User: The target is a DUF433 domain-containing protein from Hyphomicrobiales.

Target sequence: MESFDRITLEPGKMGGRPCIRGMRVTVGMIVAQIGAGHSVDDVLADFPYLEREDVMQALRYAAWRADEREVVLAGE

Starting nanobody, numbered sequentially along the chain: EVQLVESGGGVVQPGGSLRLSCVASRIISEDFVLAWYRQTPGNQRDWLATIIGYDETIYADSVKGRFTVSRDNAKNTVYLQMNSLRPEDTALYYCRDILQRYWGQGTLVTVSS

Predicted structure:
């Protein structure tokens, strides 16, 4: 199982979205930059307070979440 | 076209202070990431500071303690307060919308006696 020691989930921060090391940089922000065609090095230049492993964990976390099975709840 | 507009540059003596403004064309939100950079001729742009969302700020070591980033949501404006200015702070200063990857046109700061 992958280790995600750089991914934080804090209620009330960024709507509870997963963030990097308690910063208001979300996993979604990083993944969206990569999905738009920017390299990991481009992201590190734009977010110089991040480390390469922060970006790599964000990508692995997103992949892990994408493979997670959804459970559809009845009602609401 | 979405743009950022920097203003507030000028000539100031060493030890002086100056406040730069960056007016954003889009609504500043929790997901907004704006950074300040500066550039001297013949060099790459140097990162100075970033504001994430409403109040999270991060500074380069070279300006920490002298520069402060703040914002005014009603005006869609981010400020860079520069104190204790030195001649080496002379540069063209830019703001950048990090997530949209837009640059402003820059505002010149000259620190000279």
């Amino acid at each position: 199982m992958e280790s995600f020691d750089r991914i934080t989930l804090e209620p009330g921060k960024m709507g509870g979205r997963p963030c990097i090391r308690g910063m208001r940089v979300t996993v979604g922000m990083i993944v969206a930059q990569i999905g738009a065609g920017h390299s990991v090095d481009d992201v590190l230049a734009d977010f110089p307070y991040l480390e390469r492993e922060d970006v790599m964990q964000a990508l692995r976390y997103a992949a892990w979440r994408a493979d997670e099975r959804e459970v559809v709840l009845a009602g609401e | 076209e979405v743009q950022l507009v920097e203003s507030g540059g000028g000539v100031v003596q060493p030890g002086g202070s100056l406040r730069l403004s960056c007016v954003a064309s889009r609504i500043i939100s929790e997901d907004f990431v704006l950074a300040w950079y500066r550039q001297t001729p013949g060099n790459q742009r140097d990162w100075l500071a970033t504001i994430i969302g409403y109040d999270e700020t991060i500074y380069a070591d070279s300006v920490k303690g002298r520069f402060t980033v703040s914002r005014d949501n009603a005006k869609n404006t981010v400020y860079l307060q520069m104190n204790s200015l030195r001649p080496e702070d002379t540069a063209l200063y830019y703001c950048r919308d990090i997530l949209q990857r837009y640059w402003g046109q820059g505002t010149l700061v000259t620190v000279s006696s």

Advisor: All structures and outcomes here are computed predictions, not laboratory measurements.

User: What happens when the binder takes V33R, E56Q and L99H together?

Advisor: The model rates this variant less likely to bind, so the starting design stays. Originally, Val33 in CDR1 and Leu99 in CDR3 rest against the target's Met29, while Glu56 in CDR2 touches target Met23 and Arg24 and hydrogen-bonds to the latter's backbone. The variant has no reliable placement. Polar groups beside a methionine may fit poorly, but no single substitution can be blamed.

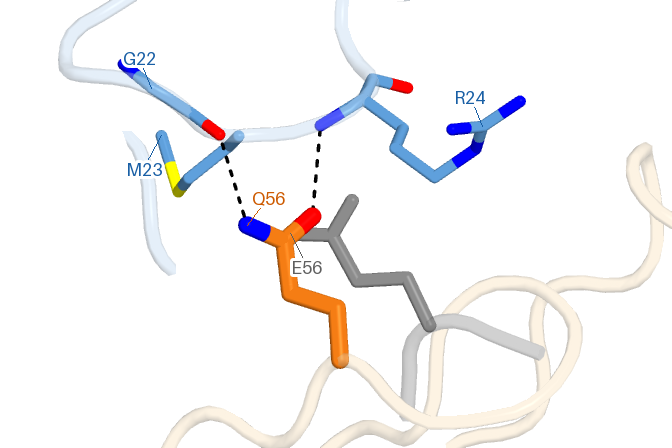
E56Q near target Gly22, Met23 and Arg24, with the old side chain gray, the new one orange and target residues blue. The close-ups each come from a single predicted structure, whose polar contacts are dashed; the description keeps to bonds found in a majority of the models.

User: What about S29G in CDR1?

Advisor: The predicted chance of binding is about the same, and the substitution is not kept. Neither serine nor glycine makes a lasting contact with the target here.

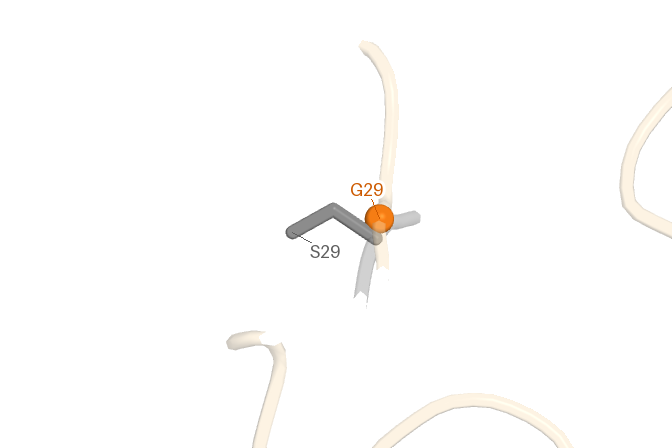
S29G, with no target residue near enough to draw.

User: And D31W, in the same loop?

Advisor: Binding becomes less likely, by the model, so Asp31 stays. It forms a salt bridge with the target's Arg17, whereas the tryptophan variant finds no dependable position. Lost charge, added bulk or both could be responsible.

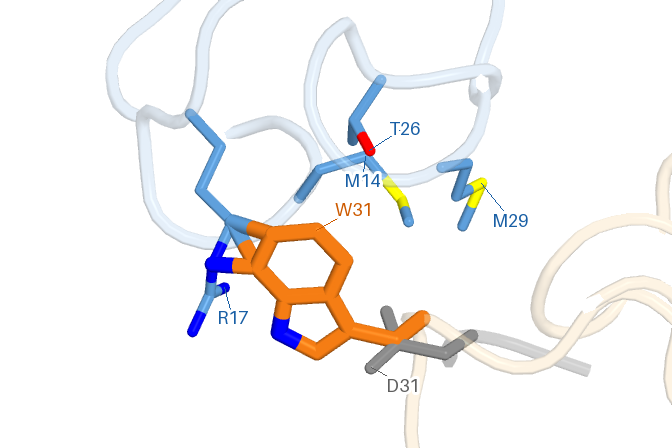
D31W with target Met14, Arg17, Thr26 and Met29.

User: How do I28L, I58F and R101K fare together?

Advisor: This variant is far more likely to bind, by the model, and becomes the best design so far. In CDR2, Ile58 touches the target's Tyr49, and the broader Phe58 reaches Met23 as well. In CDR3, Lys101 keeps arginine's salt bridge to target Asp46, hydrogen bond to Gln33 and contact with His38, losing only the hydrogen bond to His38. Binder position 28 has no regular contact either way. The aromatic ring is a plausible contributor, but the three substitutions share the credit.

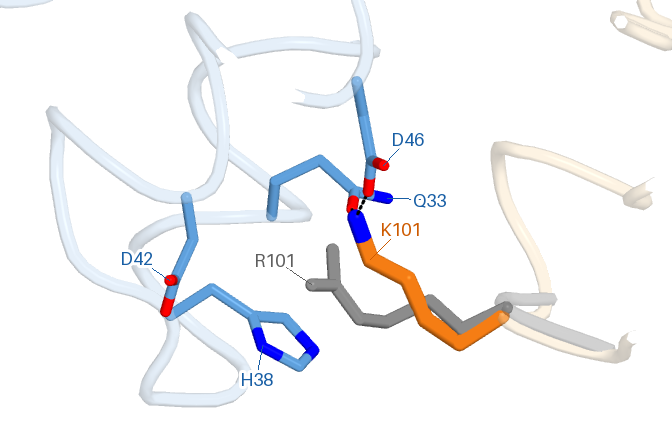
R101K with target Gln33, His38, Asp42 and Asp46.

User: What does T50I in CDR2 do to that design?

Advisor: It makes binding far less likely in the model and is dropped. Thr50 lies against the target's Tyr49, but with isoleucine the complex cannot be placed with confidence. The site may lack room for the larger side chain or favor a polar one.

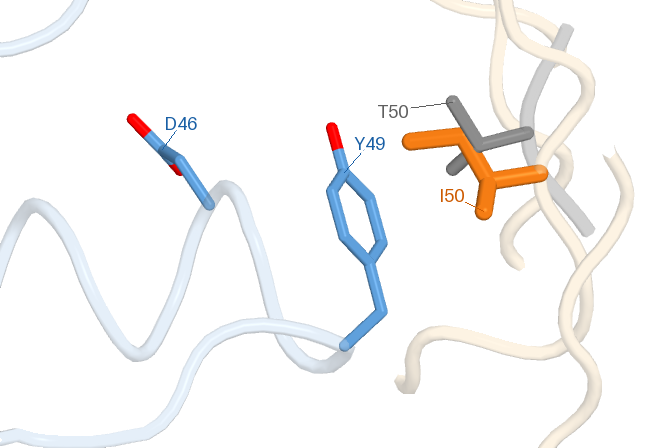
T50I with target Asp46 and Tyr49.

User: What about D55E, F58L and R96L?

Advisor: The model finds this combination far less likely to bind, and it is set aside. Beforehand, Asp55 in CDR2 only grazes the target's Arg24, Phe58 contacts Met23 and Tyr49, and Arg96 in CDR3 forms a salt bridge with Asp46. Afterwards, no trustworthy arrangement emerges. Leucine can replace neither the ring nor the charge, though these effects are not separated here.

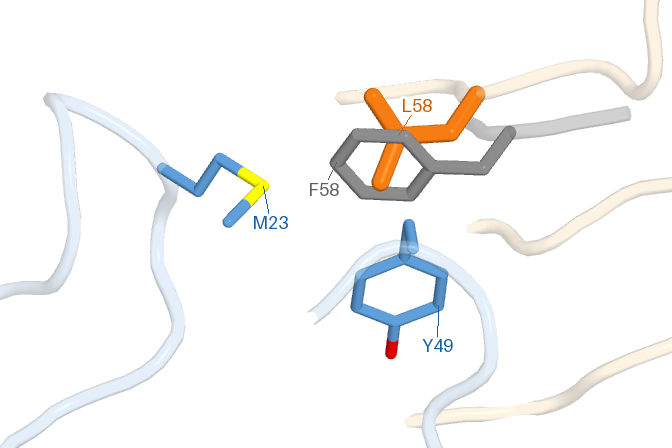
F58L with target Met23 and Tyr49.

User: And F58M alone?

Advisor: It is less likely to bind, by the model, so Phe58 remains. Methionine touches the same target residues, Met23 and Tyr49, so the contacts do not explain the drop. A flat, rigid ring may fit them better than a flexible chain.

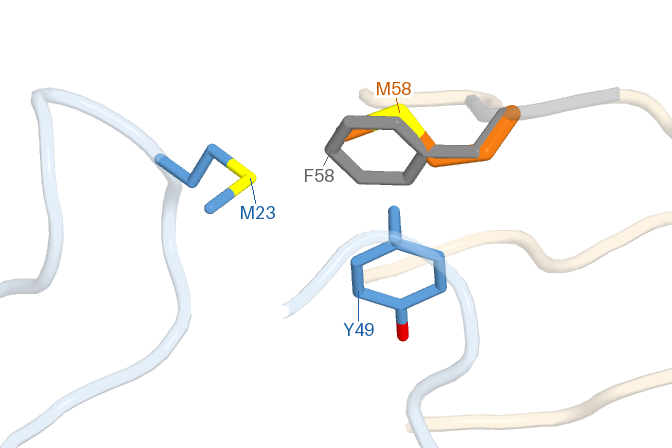
F58M with target Met23 and Tyr49.

User: What about F58L by itself?

Advisor: Predicted binding is less likely than with phenylalanine, which stays. Leucine still touches the target's Tyr49 but no longer reaches Met23. Together with the methionine result, this suggests that hydrophobicity alone is not enough and shape matters.

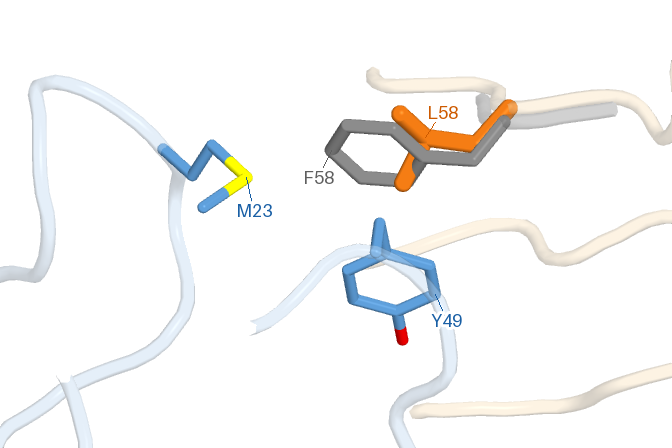
F58L beside target Met23 and Tyr49.

User: How does S29G fare on the best design so far?

Advisor: Here the model judges it more likely to bind, and Gly29 is carried forward. The position still has no stable target contact, but the binder's Asp55 gains a salt bridge with target Arg24. Glycine's backbone freedom may let the binder settle differently. Since the same substitution makes no difference in the starting design, its value seems to depend on the surrounding sequence.

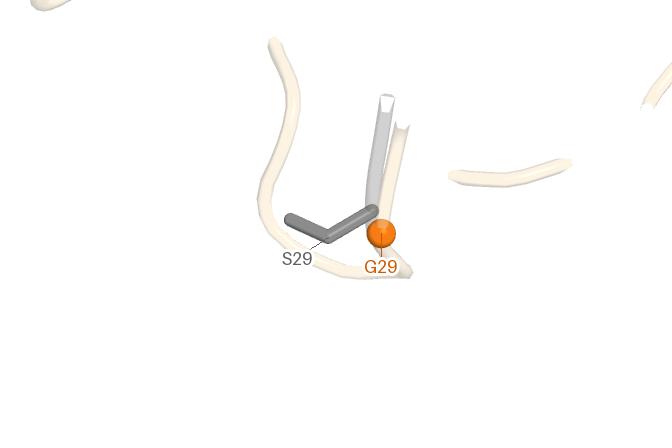
S29G, with no target residue within drawing range.

User: What happens with E30D, T50D and D55S?

Advisor: The variant is less likely to bind, by the model, and is not kept. In CDR1, the shorter Asp30 retains glutamate's salt bridge with the target's Arg17 but loses its contact with Met14. Asp50 stays against target Tyr49 and adds a hydrogen bond to it, while Ser55 gives up the salt bridge with Arg24. The losses may outweigh the new bond, but their shares are unknown.

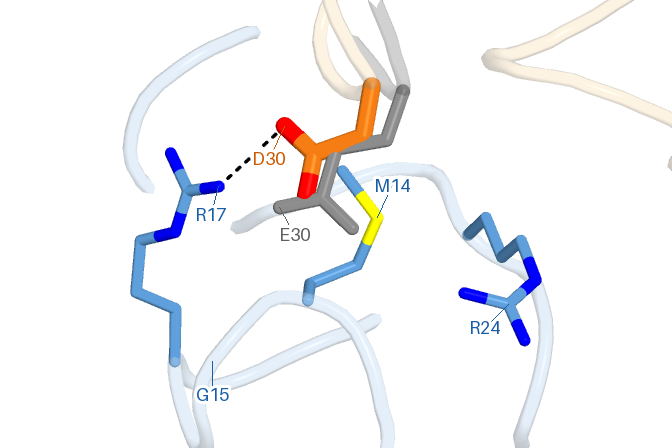
E30D with target Met14, Gly15, Arg17 and Arg24.

User: And I98E in CDR3?

Advisor: Binding is more likely, by the model, making this the best design so far. Ile98 rests against the target's Asp46 and Phe47, whereas Glu98 puts a negative charge near Asp46, which would normally repel it. The binder's Leu99 gains contact with target Phe47, and its Asp55 loses the bridge to Arg24. These contacts do not readily explain the gain, although the binder's Arg96 and Lys101 may offset the repulsion.

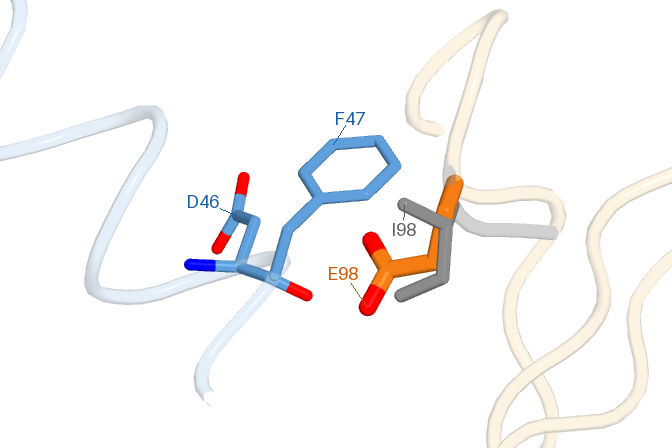
I98E with target Asp46 and Phe47.

User: What about D31G, I52V and E98G together?

Advisor: The model makes this variant far less likely to bind, so all three are discarded. Before the change, Asp31 pairs with the target's Arg17, Ile52 in CDR2 lies against Arg24 and Tyr49, and Glu98 sits near Asp46. Afterwards the binder has no convincing placement. The glycines remove a salt bridge and may loosen both loops, but the cause is not isolated.

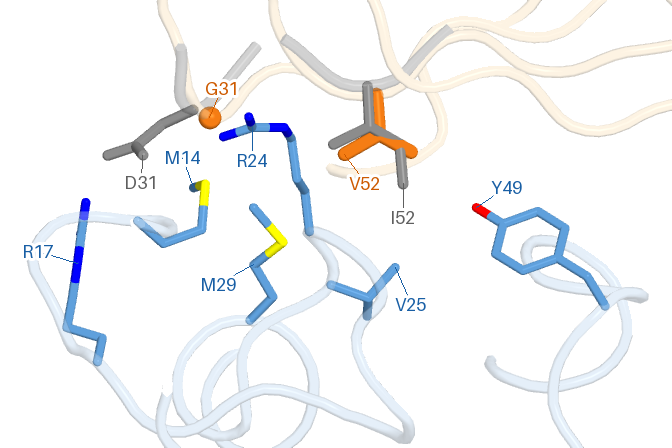
I52V and D31G with target Met14, Arg17, Arg24, Val25, Met29 and Tyr49.

User: What does I52S do alone?

Advisor: It leaves the design far less likely to bind in the model, and Ile52 stays. Small, polar serine loses isoleucine's hold on the target's Arg24 and Tyr49. The binder's Glu30 also parts from target Met14 and Arg17, and its Val33 from Met29. New contacts, from binder Tyr54 to Met14 and Arg24 and from Glu98 to Asp46, apparently do not compensate. Position 52 seems to help seat CDR1 too.

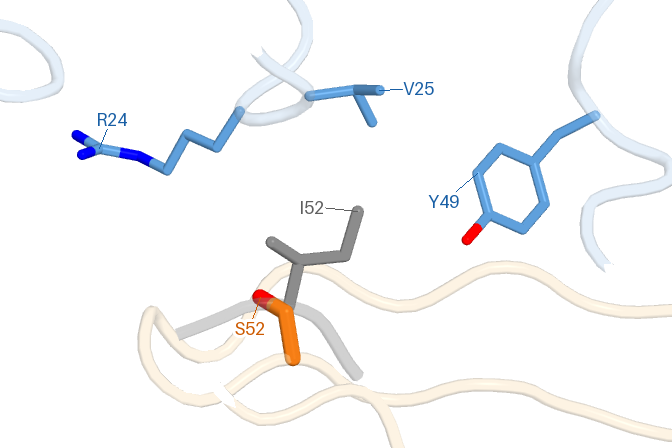
I52S with target Arg24, Val25 and Tyr49.

User: And I52V alone?

Advisor: By the model, it is about as likely to bind, and isoleucine is retained. Valine keeps the contact with target Arg24 and trades Tyr49 for Val25, while the binder's Asp55 regains its salt bridge with Arg24. A slightly smaller branched hydrophobe seems acceptable, so the earlier triple substitution probably suffers from one or both glycines, or from the combination.

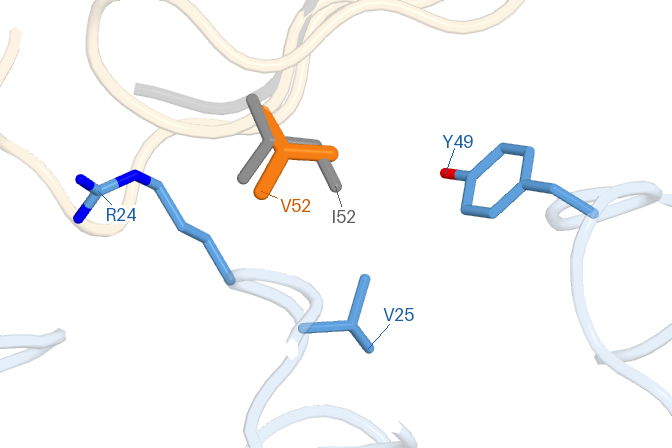
I52V with target Arg24, Val25 and Tyr49.

User: How does F58M fare with Gly29 and Glu98 in place?

Advisor: Again the model finds binding less likely, and Phe58 stays. Both side chains touch the target's Met23 and Tyr49, so the preference presumably reflects how well the ring fits.

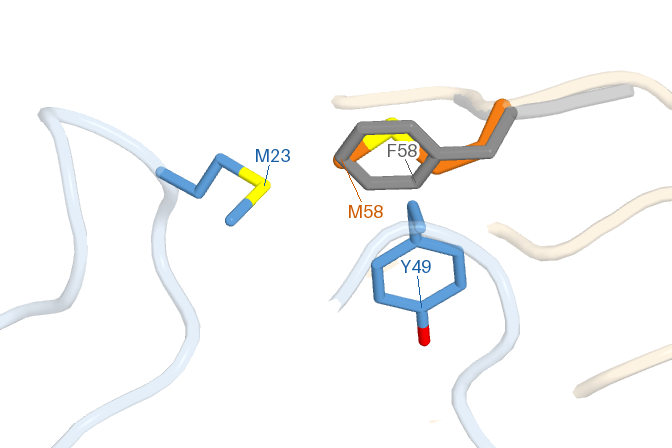
F58M next to target Met23 and Tyr49.

User: What about I52F?

Advisor: This variant is far less likely to bind, by the model, and is not adopted. Phenylalanine keeps isoleucine's contacts with target Arg24 and Tyr49 and adds Val25 and Phe47, while binder Tyr54 meets Arg24. However, the binder's Glu30 loses target Met14 and Arg17, and its Leu99 loses Phe47. The large ring probably gains its contacts by displacing neighboring loops.

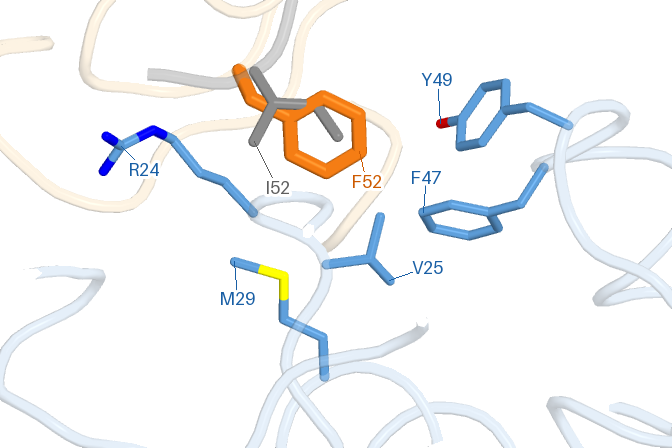
I52F with target Arg24, Val25, Met29, Phe47 and Tyr49.

User: Which design is best overall, and what does this target want from a binder?

Advisor: The best carries I28L, S29G, I58F, I98E and R101K. By the model, it is far more likely to bind than the starting design, and its interface is confidently predicted.

Final sequence: EVQLVESGGGVVQPGGSLRLSCVASRILGEDFVLAWYRQTPGNQRDWLATIIGYDETFYADSVKGRFTVSRDNAKNTVYLQMNSLRPEDTALYYCRDELQKYWGQGTLVTVSS

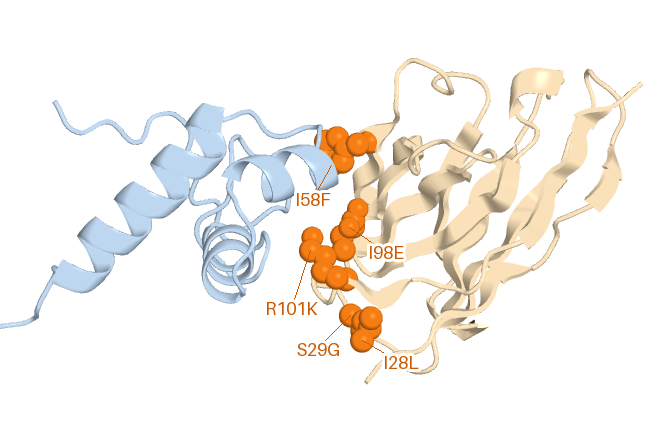
The final complex, with the target pale blue, the binder pale orange and side chains that differ from the start as orange spheres.

The predictions favor a closely fitted patch around the target's Tyr49, made by the binder's framework Trp47 and CDR2. Position 58 does best with phenylalanine, which also reaches target Met23. Position 52 suits a medium branched hydrophobe, isoleucine or valine, and position 50 favors threonine over isoleucine. Nearby, the binder's Val33 and Leu99 cover target Met29, though neither is tested alone.

Around this patch, the favored design matches charges. The binder's acidic Glu30 and Asp31 meet target Arg17, with Glu30 and Glu56 also engaging Arg24, while its basic Arg96 and Lys101 pair with target Asp46. The model also prefers binder Gly29 and Glu98 in this setting, for less clear reasons.

The predictions argue against tryptophan at binder position 31, isoleucine at 50, serine or phenylalanine at 52, and leucine or methionine at 58. Extra contacts at one position appear to be a poor trade when they unseat the loops around it.